# Fitting a minibinder to a mycobacterial ESX-1 secretion-associated protein

How does a small protein grip a long helical surface whose chemistry changes along the way? This site, on an ESX-1 secretion-associated protein from Mycobacterium aquaticum, combines a stretch rich in alanine and serine, which offer little to hold, with larger hydrophobic, aromatic and charged side chains. A binder must cover the nonpolar patches while compensating any polar group it cuts off from water.

The target sequence, possibly one domain of the protein: MSFSDFRFIAVCRANSRVRIQVEEKDTSMAYSESGWEDDDPLTRAIEQAFCAGKRAAQASRAAQAAQRSAADTVEKSADSHERCATTYDEAARHCGPAGRRDNREHAARHRQFARQDREMAEQLRQMAESYSAGYYAPPPSLL

The starting design, a 70-residue minibinder with two helices: SFKLVDKFKKFFDVAIKASDDSGVSSEIASQIKKIFQKMLKDLEEREKEFDEGEELEEELKKKKKKKKKK

The predicted pose of the binder on its target:
């Protein structure tokens, strides 16, 4: 429950700003005479925190895109399994009792795989949406 | 087919790297990795059965074409 694309950026910026201010204000408190140096540690730390926030946002978008693409891929797997199941049902029509049962068991297994694939795709899309909501929360069905 | 498994592996690698780079905690990143690893294992275990179903489909299509010629 710690980080997502939008919320992690805001929380990271706030946490980084708070952490930086606590660490640097405590060490550099009370004094800021004119004549800022080019290598001001506080300014550099703020810039580094801002850049880290941008990189984290880009990584979250990449994770989201990869998860959606994986979901699309397993949806195609589900469709293929449904076709396999239909094929085994057709083969069963040309068999005696033992062969019919065997082919129907294969068809049932493929339909189970198709259901698992569609559940997998839904889980991947829920994971992708968790990044979009400003924080990451794994889908309850995966915990 | 192994095209499907190979495509999933590529998306898996991208998603894990991106999750690590997104700044989520190591505990959350480990949970995400475990979820993808289980999905990949399930897909790999079923690959043989998928290939067998495709072979049967091709055989039945050939049988139907021979019937139409007769």

Every structure and outcome here comes from computation, with no assay behind it. Each variant is made from the best design so far, the current lead, and compared with it.

## Lys69→Tyr

What is your call on Lys69→Tyr: keep, cut or indifferent?

Prediction: Cut; modelled binding worsens. Position 69 lies at the end of the binder's second helix, where neither lysine nor tyrosine makes lasting contact with the target. The contacts do not explain the loss.

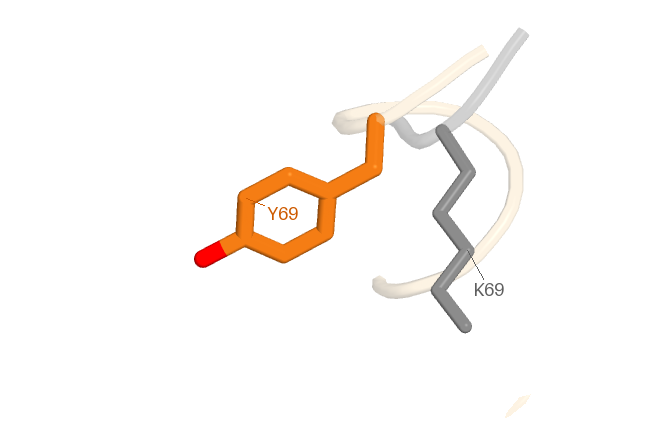
Lys69→Tyr, with the old side chain gray and the new one orange; target residues, blue in close-ups, are too distant to appear here. Throughout, dashed lines are the polar contacts of just the one model drawn; a bond that most other predictions lack is treated as absent in the text.

## Lys70→Gln

Is Lys70→Gln expected to gain affinity?

Prediction: No, computed affinity is about the same. The binder's last residue stays clear of the target in either form. Binder Leu60 loses contact with target Ala91 at no evident cost, and the change is not adopted.

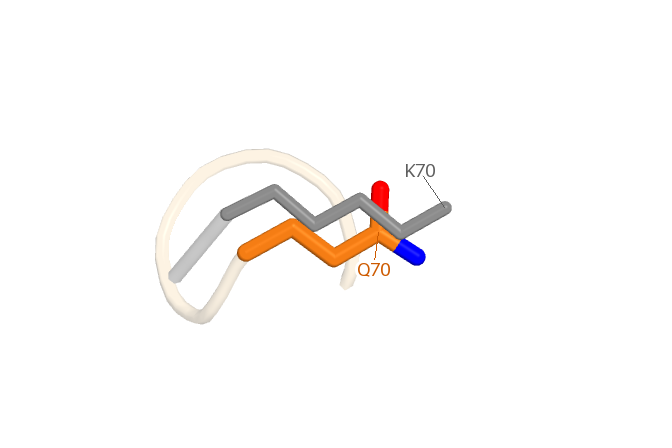
Lys70→Gln, with no target residue near enough to draw.

## Leu4→Gln/Met39→Phe

Would the modelled binder bind better or worse after Leu4→Gln/Met39→Phe?

Prediction: Far worse, and it can no longer be placed reliably. In the current lead, Leu4 on the first helix rests against target Thr73 and Ser77, while Met39 on the second meets target Met120, Gln123 and Leu124. Glutamine may weaken the first patch, or a rigid ring may crowd the second, but the two effects cannot be separated. Both changes are dropped.

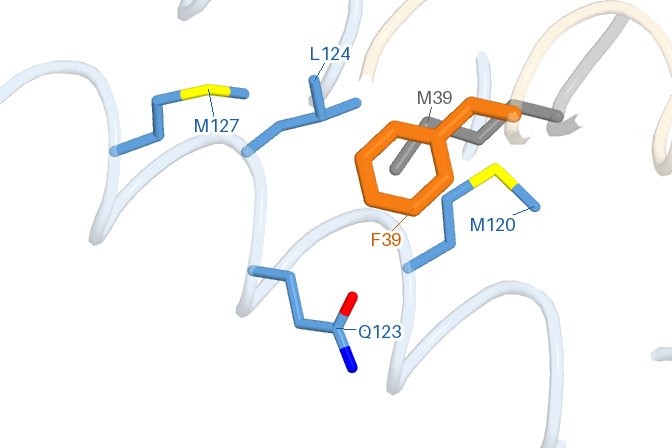
Met39→Phe beside target Met120, Gln123, Leu124 and Met127.

## Glu57→Lys

Keep, cut or indifferent: where does Glu57→Lys fall?

Prediction: Cut; expected binding worsens sharply. Glu57, on the binder's second helix, lies against target Thr87, and the lysine variant has no dependable placement. Reversing the charge may bring repulsion from nearby target Arg83, although the threonine contact alone does not explain so large a loss.

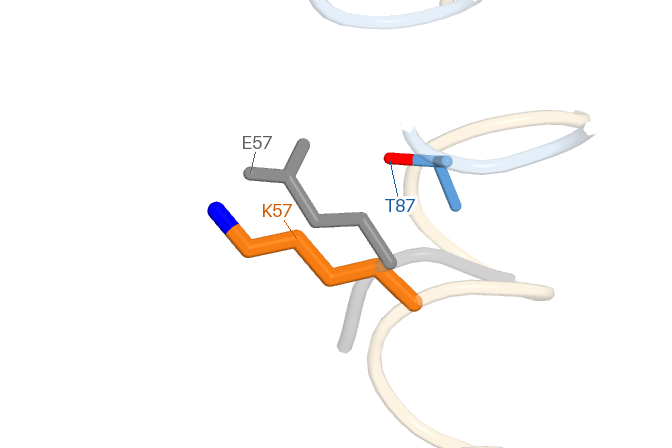
Glu57→Lys next to target Thr87.

## Ser22→Ala

Does Ser22→Ala raise predicted affinity?

Prediction: No, it lowers it, so serine stays. Ser22, late in the binder's first helix, sits against target Ala59, whereas alanine only grazes target Ala56, Ala59 and Ser60. The binder shifts, and its distant Leu60 leaves target Glu90 and Ala91. The small hydroxyl group may help seat the helix.

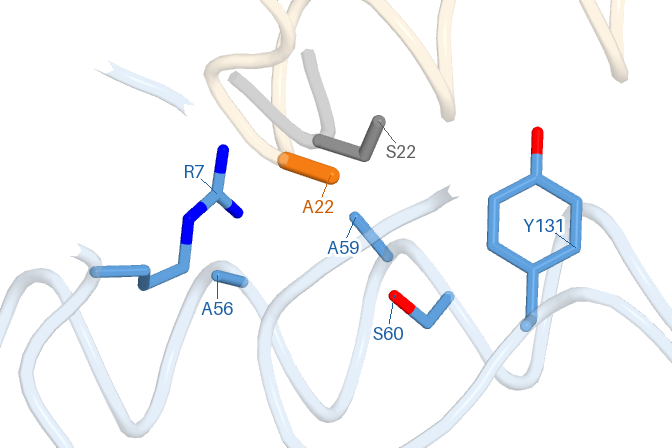
Ser22→Ala among target Arg7, Ala56, Ala59, Ser60 and Tyr131.

## Glu52→Ala

Should we expect better or worse binding after Glu52→Ala?

Prediction: Much worse, with no trustworthy model of the complex, so glutamate stays. Glu52 on the binder's second helix only brushes target Tyr88, which hardly accounts for the result. Its charge may matter in a way that direct contacts do not reveal.

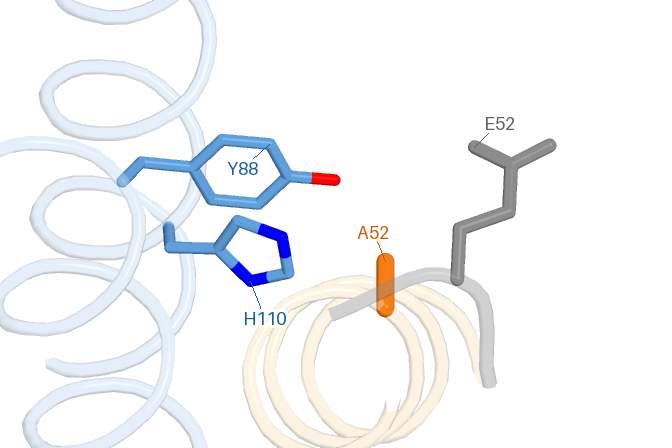
Glu52→Ala, laid onto the current lead's pose, near target Tyr88 and His110.

## Leu56→Gln

Give a call on Leu56→Gln: keep, cut or indifferent?

Prediction: Cut; computed binding falls steeply. Leu56, on the binder's second helix, nestles against target Thr87 and Tyr88. With glutamine, the binder's position becomes uncertain. A polar amide probably makes a poor replacement for leucine against a methyl group and an aromatic ring.

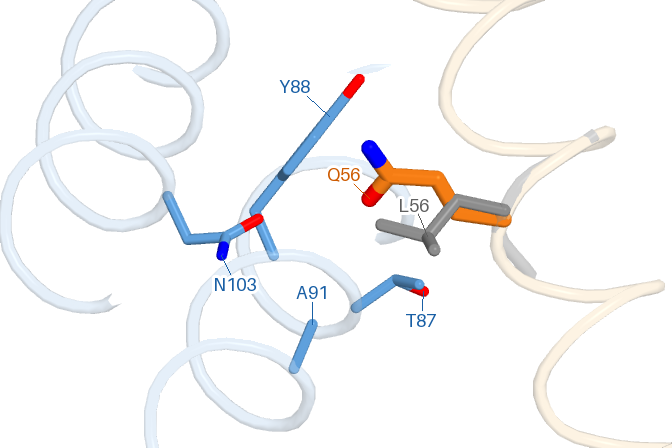
Leu56→Gln, overlaid on the current lead's pose, with target Thr87, Tyr88, Ala91 and Asn103.

## Leu56→Tyr

Is Leu56→Tyr a gain-of-affinity change in the model?

Prediction: No, predicted affinity drops greatly, and again no convincing arrangement emerges. Tyrosine offers nonpolar surface, but its long, flat ring may not fit where leucine meets target Thr87 and Tyr88. Together with the glutamine result, this suggests that both shape and hydrophobicity count. The binder keeps Leu56.

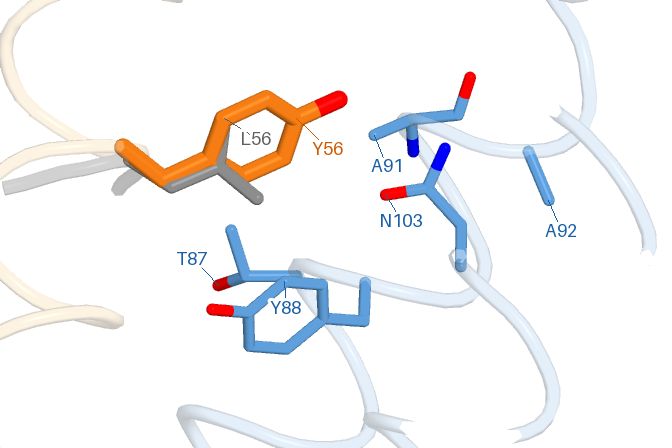
Leu56→Tyr, superimposed on the current lead's pose, with target Thr87, Tyr88, Ala91, Ala92 and Asn103.

## Ala15→Ser

Would predicted binding be better or worse after Ala15→Ser?

Prediction: Better. Ala15 on the binder's first helix only skims target Ala63, Ala66 and Gln67. Serine forms a hydrogen bond to that glutamine, plausibly supplying a polar partner with little added bulk.

Elsewhere, binder Asp42 reaches target Met120, and binder Glu57 trades target Thr87 for a salt bridge with target Arg83. Binder Ile35 loses target Leu142, and binder Glu49 loses a backbone hydrogen bond to target His110, so the effect may extend beyond the new bond. This variant becomes the current lead.

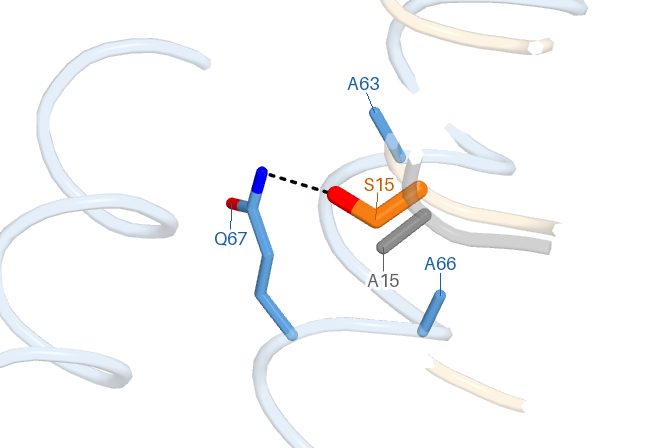
Ala15→Ser facing target Ala63, Ala66 and Gln67.

## Phe11→His

How do you call Phe11→His: keep, cut or indifferent?

Prediction: Keep; modelled binding improves. Either ring on the binder's first helix lies against target Ser69 and Ala70. Binder Phe36 now also reaches that alanine, while binder Arg46 loses a hydrogen bond to the backbone of target Phe113. A smaller, more polar ring may suit this partly polar patch, though the local contacts are unchanged. His11 joins Ser15 in the current lead.

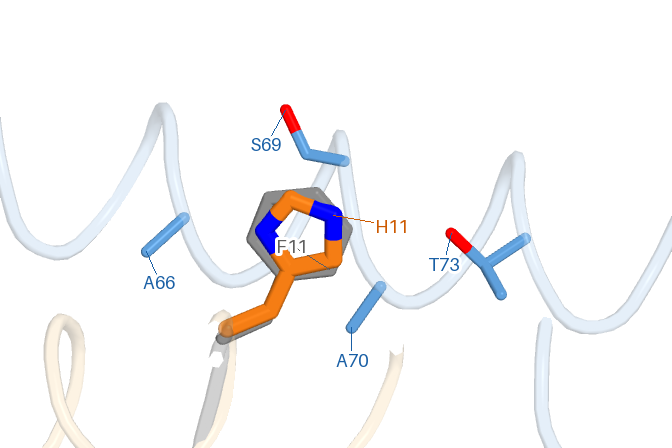
Phe11→His alongside target Ala66, Ser69, Ala70 and Thr73.

## Arg46→Trp

Is Arg46→Trp predicted to increase affinity?

Prediction: No, it reduces it severely, leaving the binder without a credible placement. In the current lead, Arg46 on the second helix hydrogen-bonds to target His81, leans on target Phe113 and forms a salt bridge with target Asp117. Tryptophan is bulky and cannot pair charges with the aspartate, either of which could explain the loss. Arginine stays.

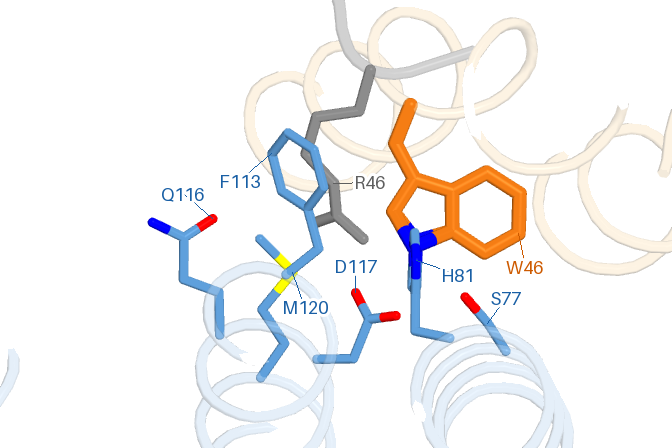
Arg46→Trp with nearby target residues including His81, Phe113, Gln116 and Asp117.

## Arg46→Lys/Leu60→Glu

Is the binder expected to bind better or worse after Arg46→Lys/Leu60→Glu?

Prediction: Far worse, so neither change is kept. Binder Lys46 retains target Phe113 and the Asp117 salt bridge, but hydrogen-bonds to target Gln116 in place of His81. Farther along the second helix, binder position 60 moves from target Thr87 to Ala91.

Binder Ile32, Phe36 and Asp42 lose target Met127, Ala70 and Met120 respectively, although binder His11 and Ile28 gain contacts. Lysine may imitate arginine imperfectly, or glutamate may be costly against a nonpolar patch; this variant cannot say which.

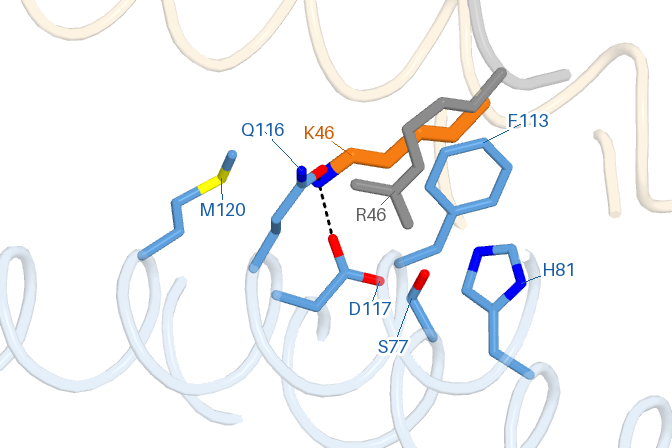
Arg46→Lys amid target residues including His81, Phe113, Gln116 and Asp117.

## Leu4→His

For Leu4→His, is the call keep, cut or indifferent?

Prediction: Keep; computed binding strengthens. Near the binder's amino terminus, leucine touches target Thr73 and Ser77. Histidine instead lies against target Lys76 and Ser77 and hydrogen-bonds to target Ser80, while binder Leu56 gains target Ala91. A ring that can both pack and hydrogen-bond seems suited to these serines. His4 enters the current lead.

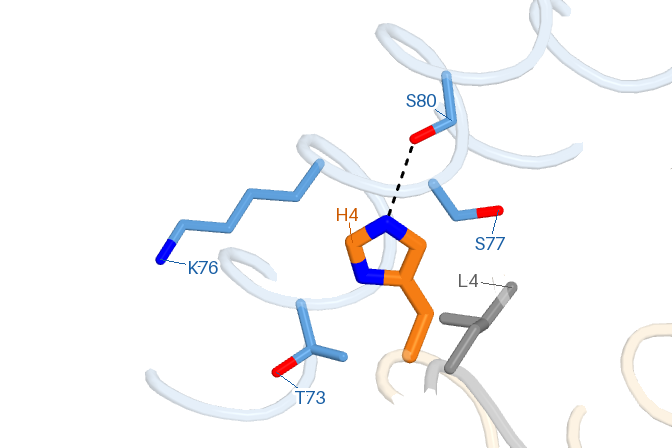
Leu4→His near target Thr73, Lys76, Ser77 and Ser80.

## Phe50→Asp

Does Phe50→Asp bring a gain in modelled affinity?

Prediction: No, it brings a loss, and the change is dropped. Phe50 on the binder's second helix covers target Ser80, His81 and Cys84. Aspartate replaces this packing with a hydrogen bond to the histidine, and contacts shift elsewhere along the helix. The bond probably cannot repay the lost nonpolar contact and the cost of partly burying a charge.

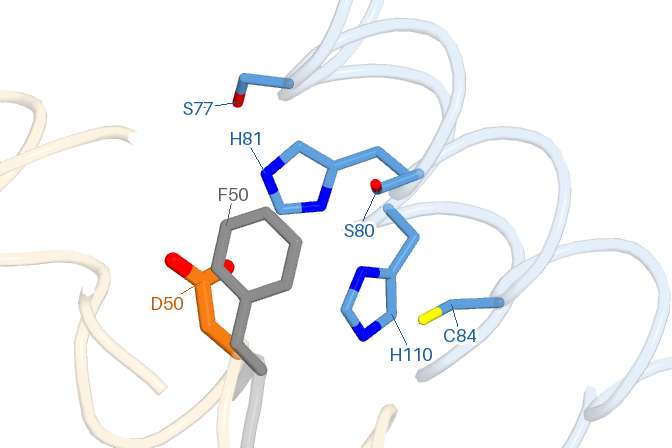
Phe50→Asp opposite target Ser77, Ser80, His81, Cys84 and His110.

## Phe8→Met

Would computed binding be better or worse after Phe8→Met on the binder?

Prediction: Neither, it should be similar. Methionine preserves the first helix's contact with target Ala70 and Val74 and adds target Thr73. Other contacts appear nearby, while some on the binder's second helix disappear. Either hydrophobic side chain apparently serves, and the current lead retains phenylalanine.

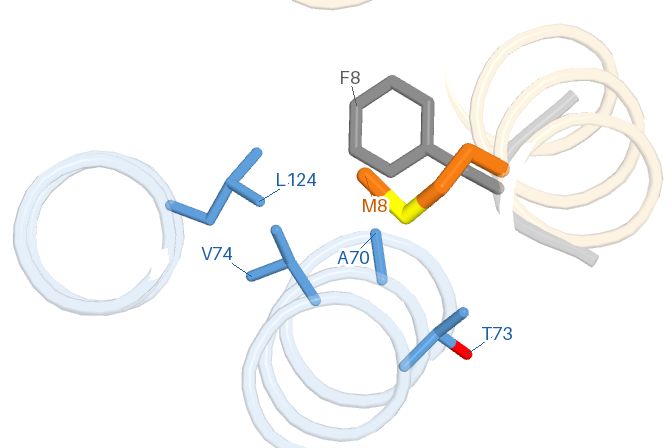
Binder Phe8→Met beside target Ala70, Thr73, Val74 and Leu124.

## Phe36→Met/Phe50→Leu

What is the call on Phe36→Met/Phe50→Leu: keep, cut or indifferent?

Prediction: Keep; expected binding improves. On the binder's second helix, Met36 holds target Leu124 and Met127 but gives up target Gln67 and Ala70. Binder Leu50 holds target Ser80 and His81 but gives up Cys84. These losses do not explain an improvement, though slimmer hydrophobic side chains may let the helix settle more comfortably. Both changes enter the current lead, and neither can be credited alone.

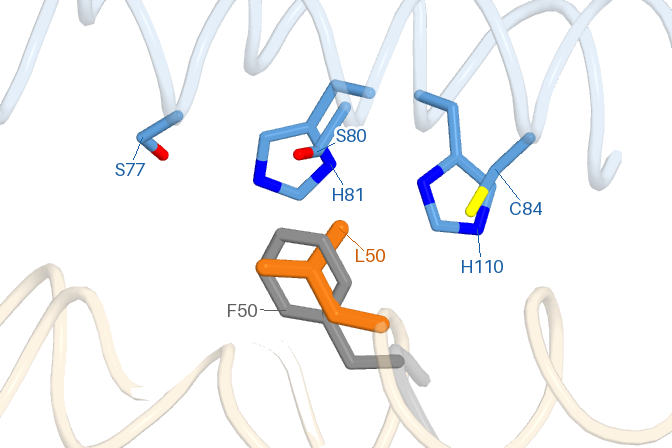
Phe50→Leu with target Ser77, Ser80, His81, Cys84 and His110.

## Ser22→Tyr

Is Ser22→Tyr a predicted gain-of-affinity change?

Prediction: No, modelled affinity declines. Binder Ser22 now rests on target Ala59 and Ser60, whereas tyrosine reaches target Phe8, Ala56, Ser60 and Tyr131. Binder Ala18 gains target Ala59, but binder Val24 loses target Tyr131, suggesting that the ring displaces a neighbour. Since alanine also fares worse, this position may favor a residue both small and polar. Serine stays.

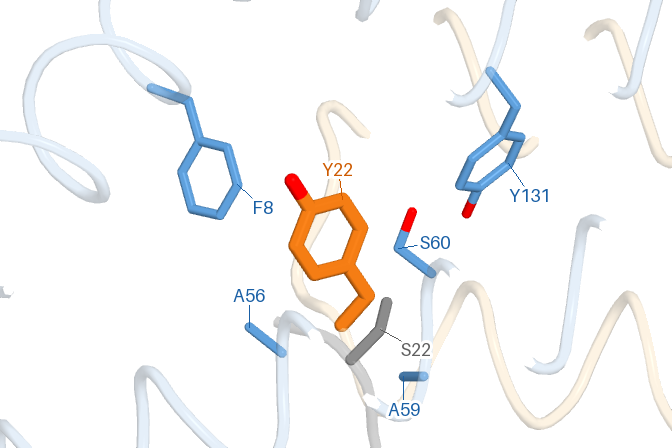
Ser22→Tyr among target Phe8, Ala56, Ala59, Ser60 and Tyr131.

## The resulting design and its site

The best design carries Leu4→His/Phe11→His/Ala15→Ser/Phe36→Met/Phe50→Leu. It is predicted to bind far better than the starting design, and its interface is modelled with confidence.

Its sequence: SFKHVDKFKKHFDVSIKASDDSGVSSEIASQIKKIMQKMLKDLEEREKELDEGEELEEELKKKKKKKKKK

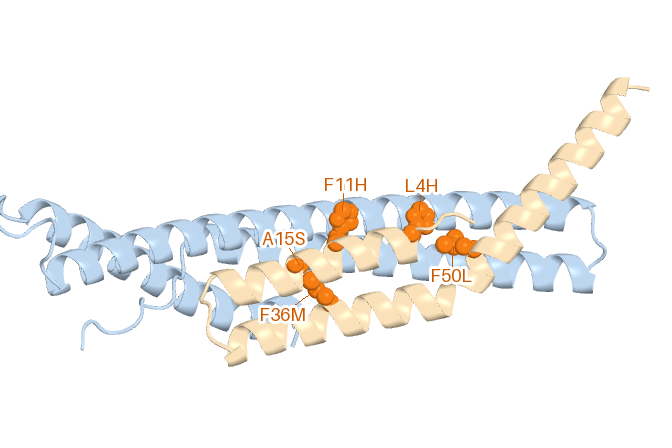
The whole final complex, with the target pale blue, the binder pale orange and the side chains that differ from the start as orange spheres.

Along the binder's first helix, the predictions favor compact polar side chains against the target's alanine- and serine-rich face. Binder His4 and Ser15 hydrogen-bond to target Ser80 and Gln67, binder His11 covers target Ser69 and Ala70, and binder Ser22 fits beside target Ala59. Binder position 8 accepts phenylalanine or methionine.

Along the second helix, they favor nonaromatic hydrophobic residues: binder Met36 and Met39 on the target patch from Met120 to Met127, Leu50 against target His81, and Leu56 against target Thr87 and Tyr88. The evidence is most direct for Leu56, since the other preferences rest largely on paired changes. They also favor keeping binder Arg46 opposite target Asp117, and glutamate at binder positions 52 and 57.

The predictions argue against large rings at binder positions 22, 46 and 56, against aspartate at 50 or glutamine at 56, and against assuming that a residue with little target contact is free to change.